# A nanobody against ribonuclease HI

Ribonuclease HI from Hyphomicrobiales poses a mixed chemical problem at this site. Hydrophobic side chains lie among polar and charged ones, beside a stretch of exposed backbone, so a binder has to cover the nonpolar surface without stranding hydrogen-bonding groups.

Target sequence: MRIVVHTDGSCLHNPGPGGWGAIVCFWDGDTLIERVELSDADLATTNNKMELSAAIVALQHIRGLPHFHPSTPITIISDSQYVVNGATTWLPNWVRNGWRSSDKKPVKNQDLWKAFEFAAAGLSLAFEWVKGHSGNPDNEAADALARATVERLLARA

Starting nanobody: QVQLVESGGGLVQAGGSLRLSCAASGFTSDIFGMHWYRQAPGKEREWVAAIYYLLDSTHYADSVKGRFTISRDNAKNTVYLQMNSLKPEDTAVYYCNVQAQDSSGKPEKYWGQGTQVTVSA

In silico complex, binder last:
Amino acid sequence: MRIVVHTDGSCLHNPGPGGWGAIVCFWDGDTLIERVELSDADLATTNNKMELSAAIVALQHIRGLPHFHPSTPITIISDSQYVVNGATTWLPNWVRNGWRSSDKKPVKNQDLWKAFEFAAAGLSLAFEWVKGHSGNPDNEAADALARATVERLLARA
Amino acid sequence: QVQLVESGGGLVQAGGSLRLSCAASGFTSDIFGMHWYRQAPGKEREWVAAIYYLLDSTHYADSVKGRFTISRDNAKNTVYLQMNSLKPEDTAVYYCNVQAQDSSGKPEKYWGQGTQVTVSA
Repeated sequence: MRIVVHTDGSCLHNPGPGGWGAIVCFWDGDTLIERVELSDADLATTNNKMELSAAIVALQHIRGLPHFHPSTPITIISDSQYVVNGATTWLPNWVRNGWRSSDKKPVKNQDLWKAFEFAAAGLSLAFEWVKGHSGNPDNEAADALARATVERLLARA
Repeated sequence: QVQLVESGGGLVQAGGSLRLSCAASGFTSDIFGMHWYRQAPGKEREWVAAIYYLLDSTHYADSVKGRFTISRDNAKNTVYLQMNSLKPEDTAVYYCNVQAQDSSGKPEKYWGQGTQVTVSA
């Protein structure tokens, strides 16, 4: 068993209305055994917040599964260098230094990064950066989810 | 002591509605989400809906989207599942699940005892 998560986030004016999507795929060898779609939107957000939110919620969903074991390999596929670099390089340093950036100011989006740290705790987690709009069907599906959910939010506003 | 108590289950005709409640007690401010799962006879427990507190977002399995709504009362540690347009295939024991820190600060899952929902044709 391995889990692959495809994430995407967007924001109309950045900052402004935005949305995120996540496709959680469960694999047994080359066989897809389950596929879950997650998405949400916010009237006042940023691209970086939406990209990070997709990863957080996907991990919260996976962690909550009745039969999930923390040693199960999870790969998050993202076109966000913010998410990939933050999760793999910046977050360990932030935890160690009390959540200060290199210029000694508080880390931006600290509340979301703390949520990510909690959701990721003890998991076998890897990140893979991909170039956006690469034609991968699941990455395109995550983009479509993000767009659809923000459109629904704006229609109610 | 951590406790989760589900309530609101019962027998209902197809097309009817029920509202489930999950009351959480004994938790501190470190709860980060609550989920509803269900288990039909002879099947594995399946995810139904989730609400995440930090992001204040709600999510649903495809089989219940548009019919079920998860919500919470911020003043109470209580989560609700409003179930409308019920179908016989919604028949199951419904469980709530909380993800929170244990005494050492590690993420841990807590389960309730379940409430039976039966939808008759």

All structures and binding outcomes here were predicted from models of the interface, not measured. Numbering is sequential along each chain, with no antibody scheme, and every substitution is in the binder.

## Step 1: F32R, L55W, A100D

In the starting design, the first lead, F32 (CDR1) rested on target Q60 and F118, L55 (CDR2) met target S53 and I56, and A100 (CDR3) grazed F118. Predicted affinity was far lower, and no reliable pose emerged. Two charges near an aromatic ring and a bulky indole were all plausible liabilities.

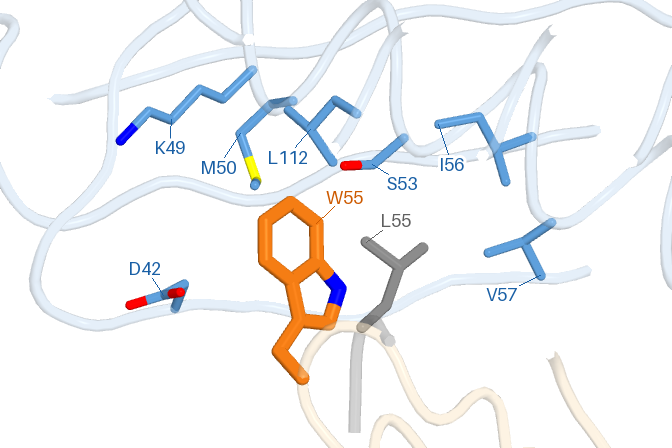
L55W near target S53, I56 and L112, with the old side chain gray, the new one orange and target residues blue. Each close-up shows one of several predicted models, with close polar atoms joined by dashes; the description keeps to bonds found in a majority of the models.

## Step 2: N97T

N97, at the base of CDR3, only brushed target G64. The variant ranked about level and was set aside. T97 made no lasting contact. Elsewhere, binder K109 gained a hydrogen bond to the G64 backbone while binder L54 lost target A115, changes that may have offset each other.

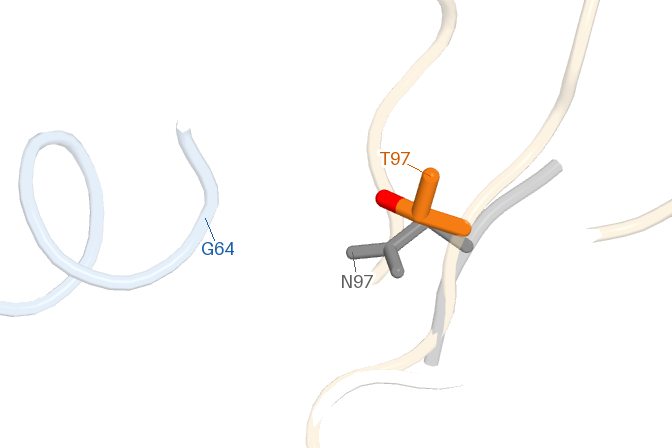
N97T beside target G64.

## Step 3: S57N

S57 in CDR2 lay against target D40. This substitution was expected to hurt badly, and the complex could not be modelled with confidence. Asparagine's longer amide may have fitted poorly where a compact hydroxyl had sat.

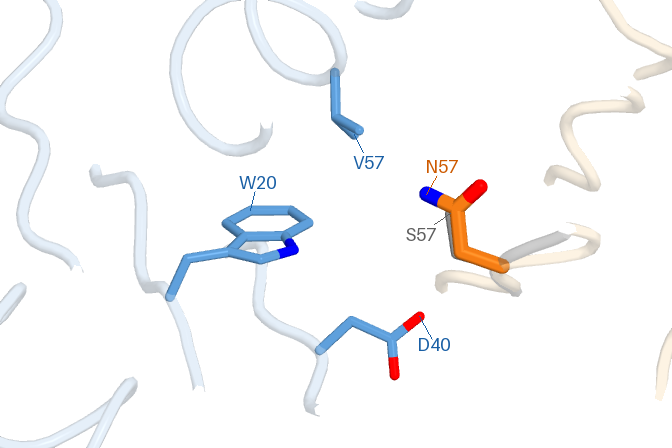
S57N overlaid on the earlier pose, near target W20, D40 and V57.

## Step 4: Y52T, H59Y

Both positions were in CDR2. Y52 covered target V57 and Q60 and hydrogen-bonded to the H61 backbone, while H59 touched target W20 and V57 and bonded to the S39 backbone. The pair underperformed severely in silico, with no dependable placement. Threonine probably lacked tyrosine's reach, and the larger ring at 59 may have crowded its neighbors.

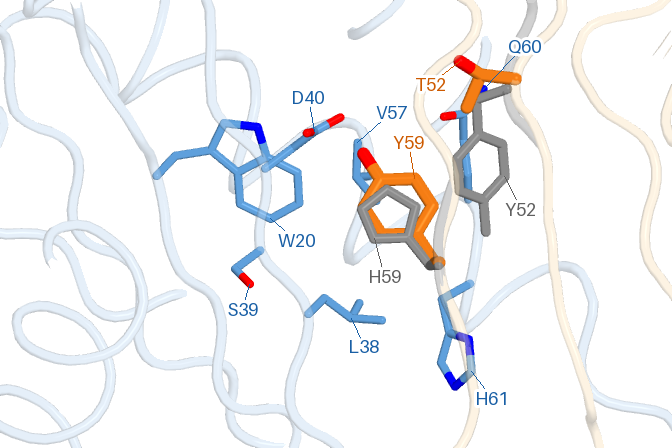
H59Y and Y52T overlaid on the earlier pose, near target W20, S39, V57, Q60 and H61.

## Step 5: Y52H, Q99Y, K109S

Alongside Y52, this step changed two CDR3 residues. Q99 contacted target R63 and bonded to the Q60 backbone; K109 contacted target G64 and bonded to the L65 backbone. The variant ranked far lower, and its pose was uncertain. Disturbing three backbone hydrogen bonds together may have been too costly.

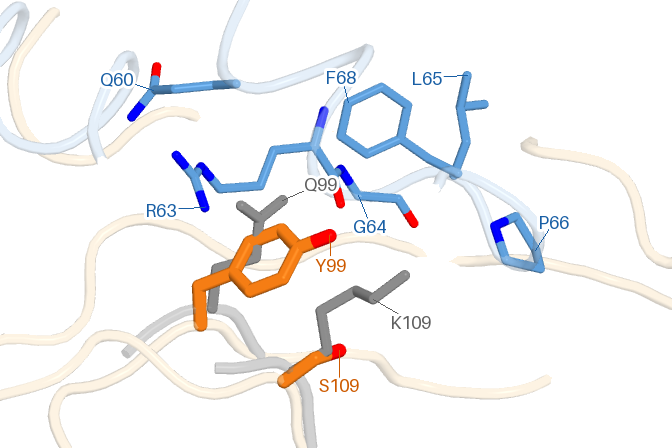
Q99Y and K109S overlaid on the earlier pose, near target Q60, R63, G64 and L65.

## Step 6: F32Y, Y52T, A100W

Binder F32 and Y52 both touched target Q60, while F32 and, marginally, A100 met F118. The result was expected to be a much weaker binder and had no trustworthy pose. All three variants lacking Y52 had now fared poorly, suggesting that it mattered, though it was never changed alone.

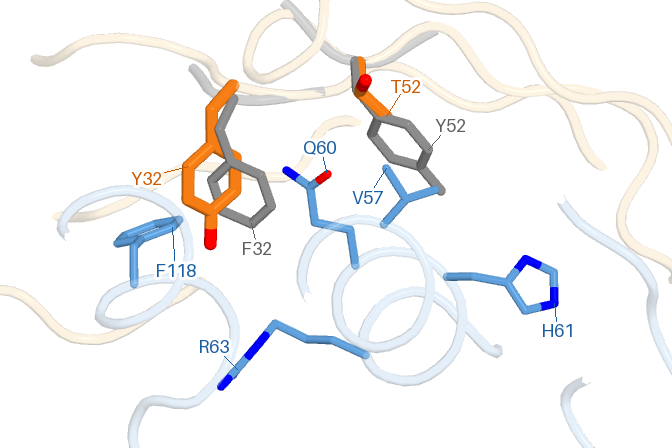
F32Y and Y52T overlaid on the earlier pose, near target V57, Q60, H61 and F118.

## Step 7: K109N

K109 reached from CDR3 to target G64 and the L65 backbone. With asparagine, predicted affinity was higher, and this became the current lead. N109 bonded to the backbone of target R63 instead, binder Y37 gained contact with G64, and binder Q99 added a hydrogen bond to the Q60 side chain. The shorter, neutral amide may have let the binder settle more closely against this edge.

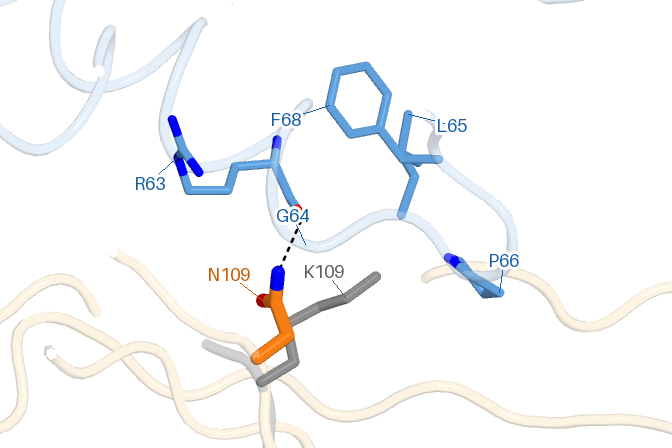
K109N beside target R63, G64 and L65.

## Step 8: F32L

In the current lead, F32 bonded through its backbone to target Q60 and set its ring against F118. The leucine variant ranked lower and was dropped. It kept the hydrogen bond but lost F118, suggesting that a smaller aliphatic group could not replace the ring.

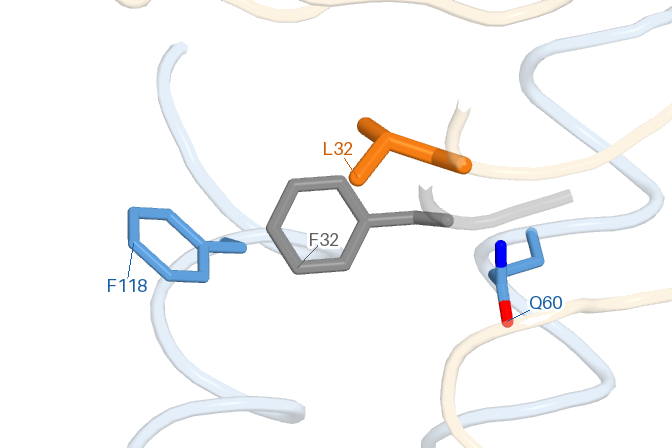
F32L near target Q60 and F118.

## Step 9: L54I, S57T

In CDR2, L54 sat by target A115 and S57 by target D40. The pair outperformed the current lead in silico and was carried forward. I54 retained A115, while T57 added a hydrogen bond to D40. Binder H59 also gained packing on target S39, and binder Q99 on F118. Branching may have helped aim threonine's hydroxyl at the carboxylate, but neither substitution was tested alone.

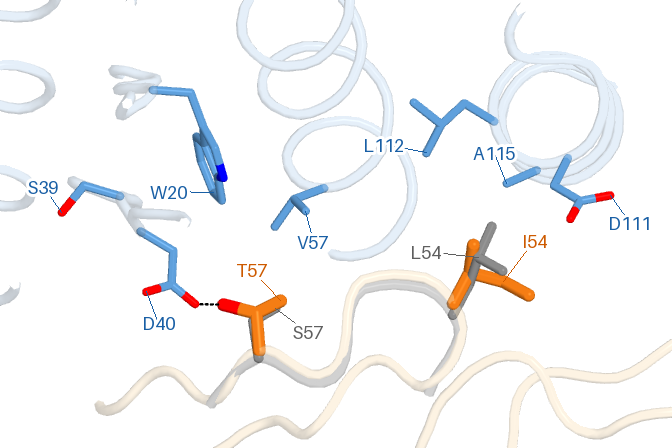
S57T and L54I near target D40, D111 and A115.

## Step 10: G33H

G33 in CDR1 made only glancing contact with target Q60. Histidine was expected to hurt greatly, and no convincing pose was found. There may have been no room for a side chain, or the loop may have needed glycine's flexibility.

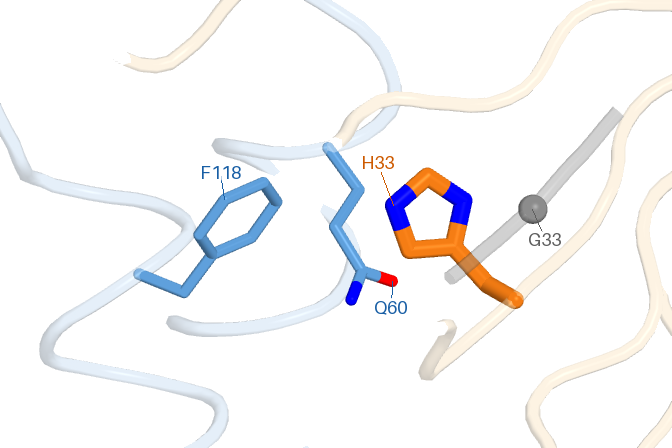
G33H near target Q60 and F118.

## Step 11: D56I, P107A, N109K

D56 (CDR2) skimmed target D40, P107 (CDR3) nestled against target R63, F118 and A121, and N109 bonded to the R63 backbone. Predicted affinity was much lower. I56 found no stable partner, A107 merely grazed R63, and K109 returned to the L65 backbone. Binder Y52 and Q99 each gained some packing, but F32 and Y37 each lost a hydrogen bond. Removing proline's ring and undoing step 7 probably both contributed.

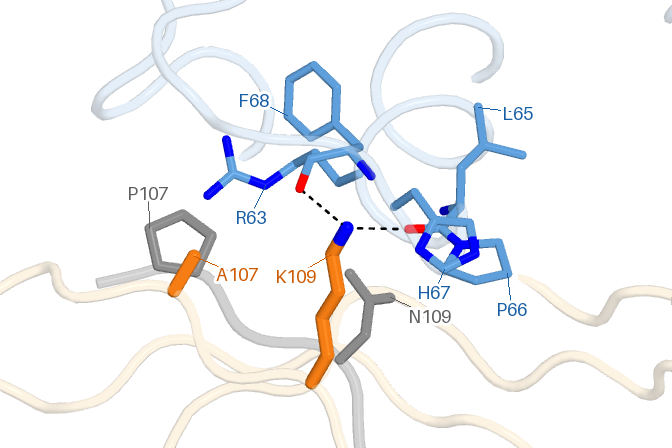
N109K and P107A near target R63, L65 and P66, with the old binder overlaid on the new pose.

## Step 12: L55I

L55 in CDR2 now contacted target S53, I56 and L112. Predicted affinity was essentially unchanged, so the current lead stayed. Isoleucine exchanged L112 for V57, apparently an even trade between hydrophobic partners.

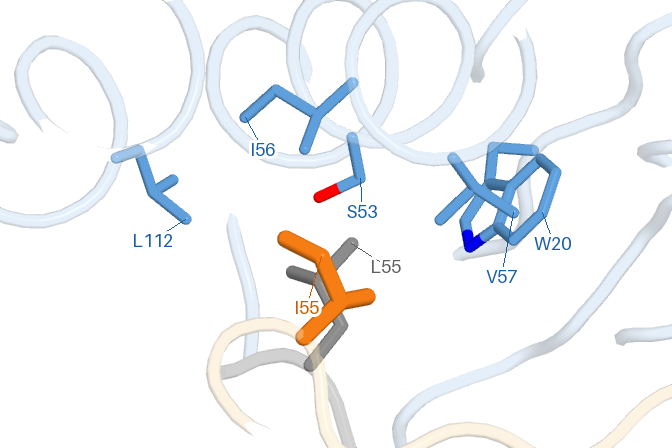
L55I among target S53, I56, V57 and L112.

## Step 13: N97P

N97 still lay at the fringe of the interface, just reaching target G64. This variant ranked far lower. P97 had no persistent contact, and binder Q99 lost target F118. Since threonine had been tolerated, proline's rigid backbone and missing amide hydrogen probably distorted the base of CDR3.

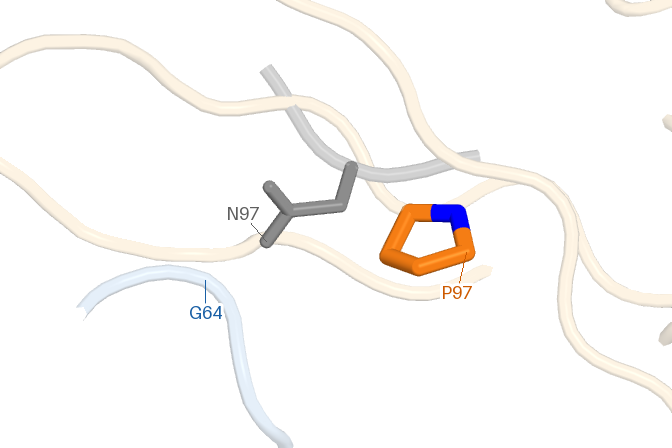
N97P beside target G64.

## Step 14: L55I, T58K, Q101R

In CDR2, L55 met target S53, I56 and L112, and T58 grazed target D40; in CDR3, Q101 leaned on target F118. The combination was expected to be a stronger binder and became the current lead. I55 again swapped L112 for V57, K58 stayed marginal, and R101 kept F118, so the contacts did not explain the gain. L55I alone had been neutral, pointing toward the other substitutions or a joint effect. Lysine near an acid and arginine against a ring were both chemically plausible contributors.

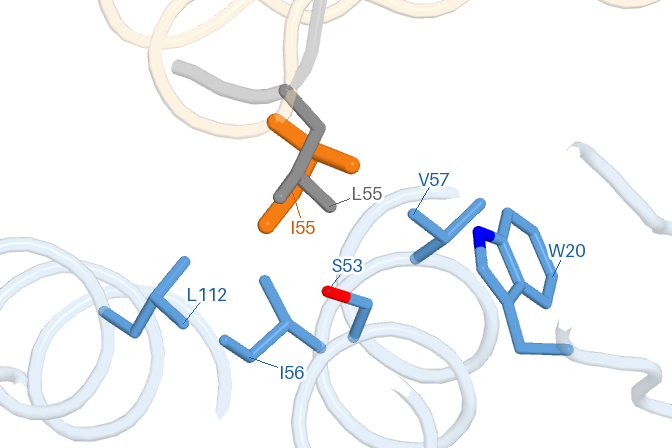
L55I near target S53, I56, V57 and L112.

## Step 15: F32P, R101L

Binder F32 and R101 both lay against target F118, with the F32 backbone bonded to Q60. The variant underperformed heavily in silico. Both replacements still touched F118, but the bond from position 32 vanished, as expected for proline, which has no amide hydrogen. Binder Q99 also lost its bond to the Q60 side chain, and binder H59 lost target V57. The share due to R101L remained unknown.

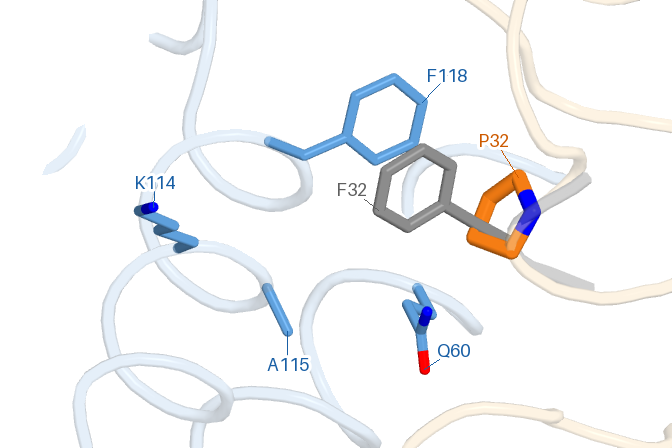
F32P near target Q60, A115 and F118.

## What this target wants

The best design came from step 14 and carried L54I, L55I, S57T, T58K, Q101R and K109N. It ranked far higher than the start, with a confidently predicted interface.

Final nanobody: QVQLVESGGGLVQAGGSLRLSCAASGFTSDIFGMHWYRQAPGKEREWVAAIYYIIDTKHYADSVKGRFTISRDNAKNTVYLQMNSLKPEDTAVYYCNVQARDSSGKPENYWGQGTQVTVSA

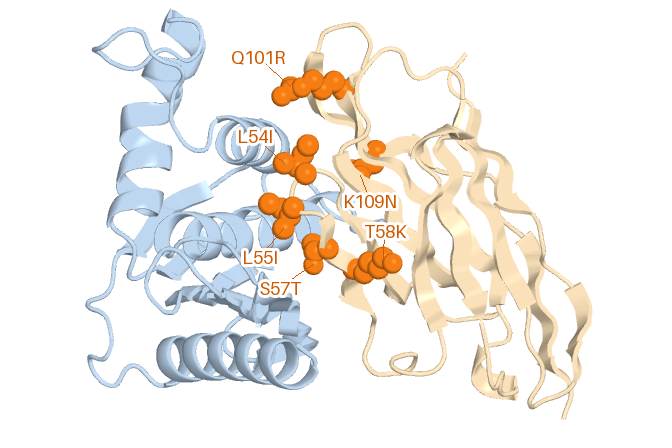
The final complex, with the target pale blue, the binder pale orange and side chains that differ from the start as orange spheres.

The predictions favored surrounding target F118 with binder F32, Q99, R101 and P107, keeping an aromatic ring at 32. Target Q60 took hydrogen bonds from the F32 backbone and the Q99 amide. Along the target's H61 to L65 backbone, the preferred partners were Y52, Y37 and a short, neutral amide at 109. Framework R45 and W111 covered target P66, and W47 covered H61, although these were never varied.

In CDR2, the models favored medium aliphatic side chains at 54 and 55 against the target helices, a compact hydroxyl at 57 for target D40, and histidine at 59 beside target W20 and S39. They disfavored leucine at 32, histidine at 33, asparagine at 57 and proline at 97. Proline at 32 and replacements for Y52 or P107 also looked risky, though only in combination with other substitutions.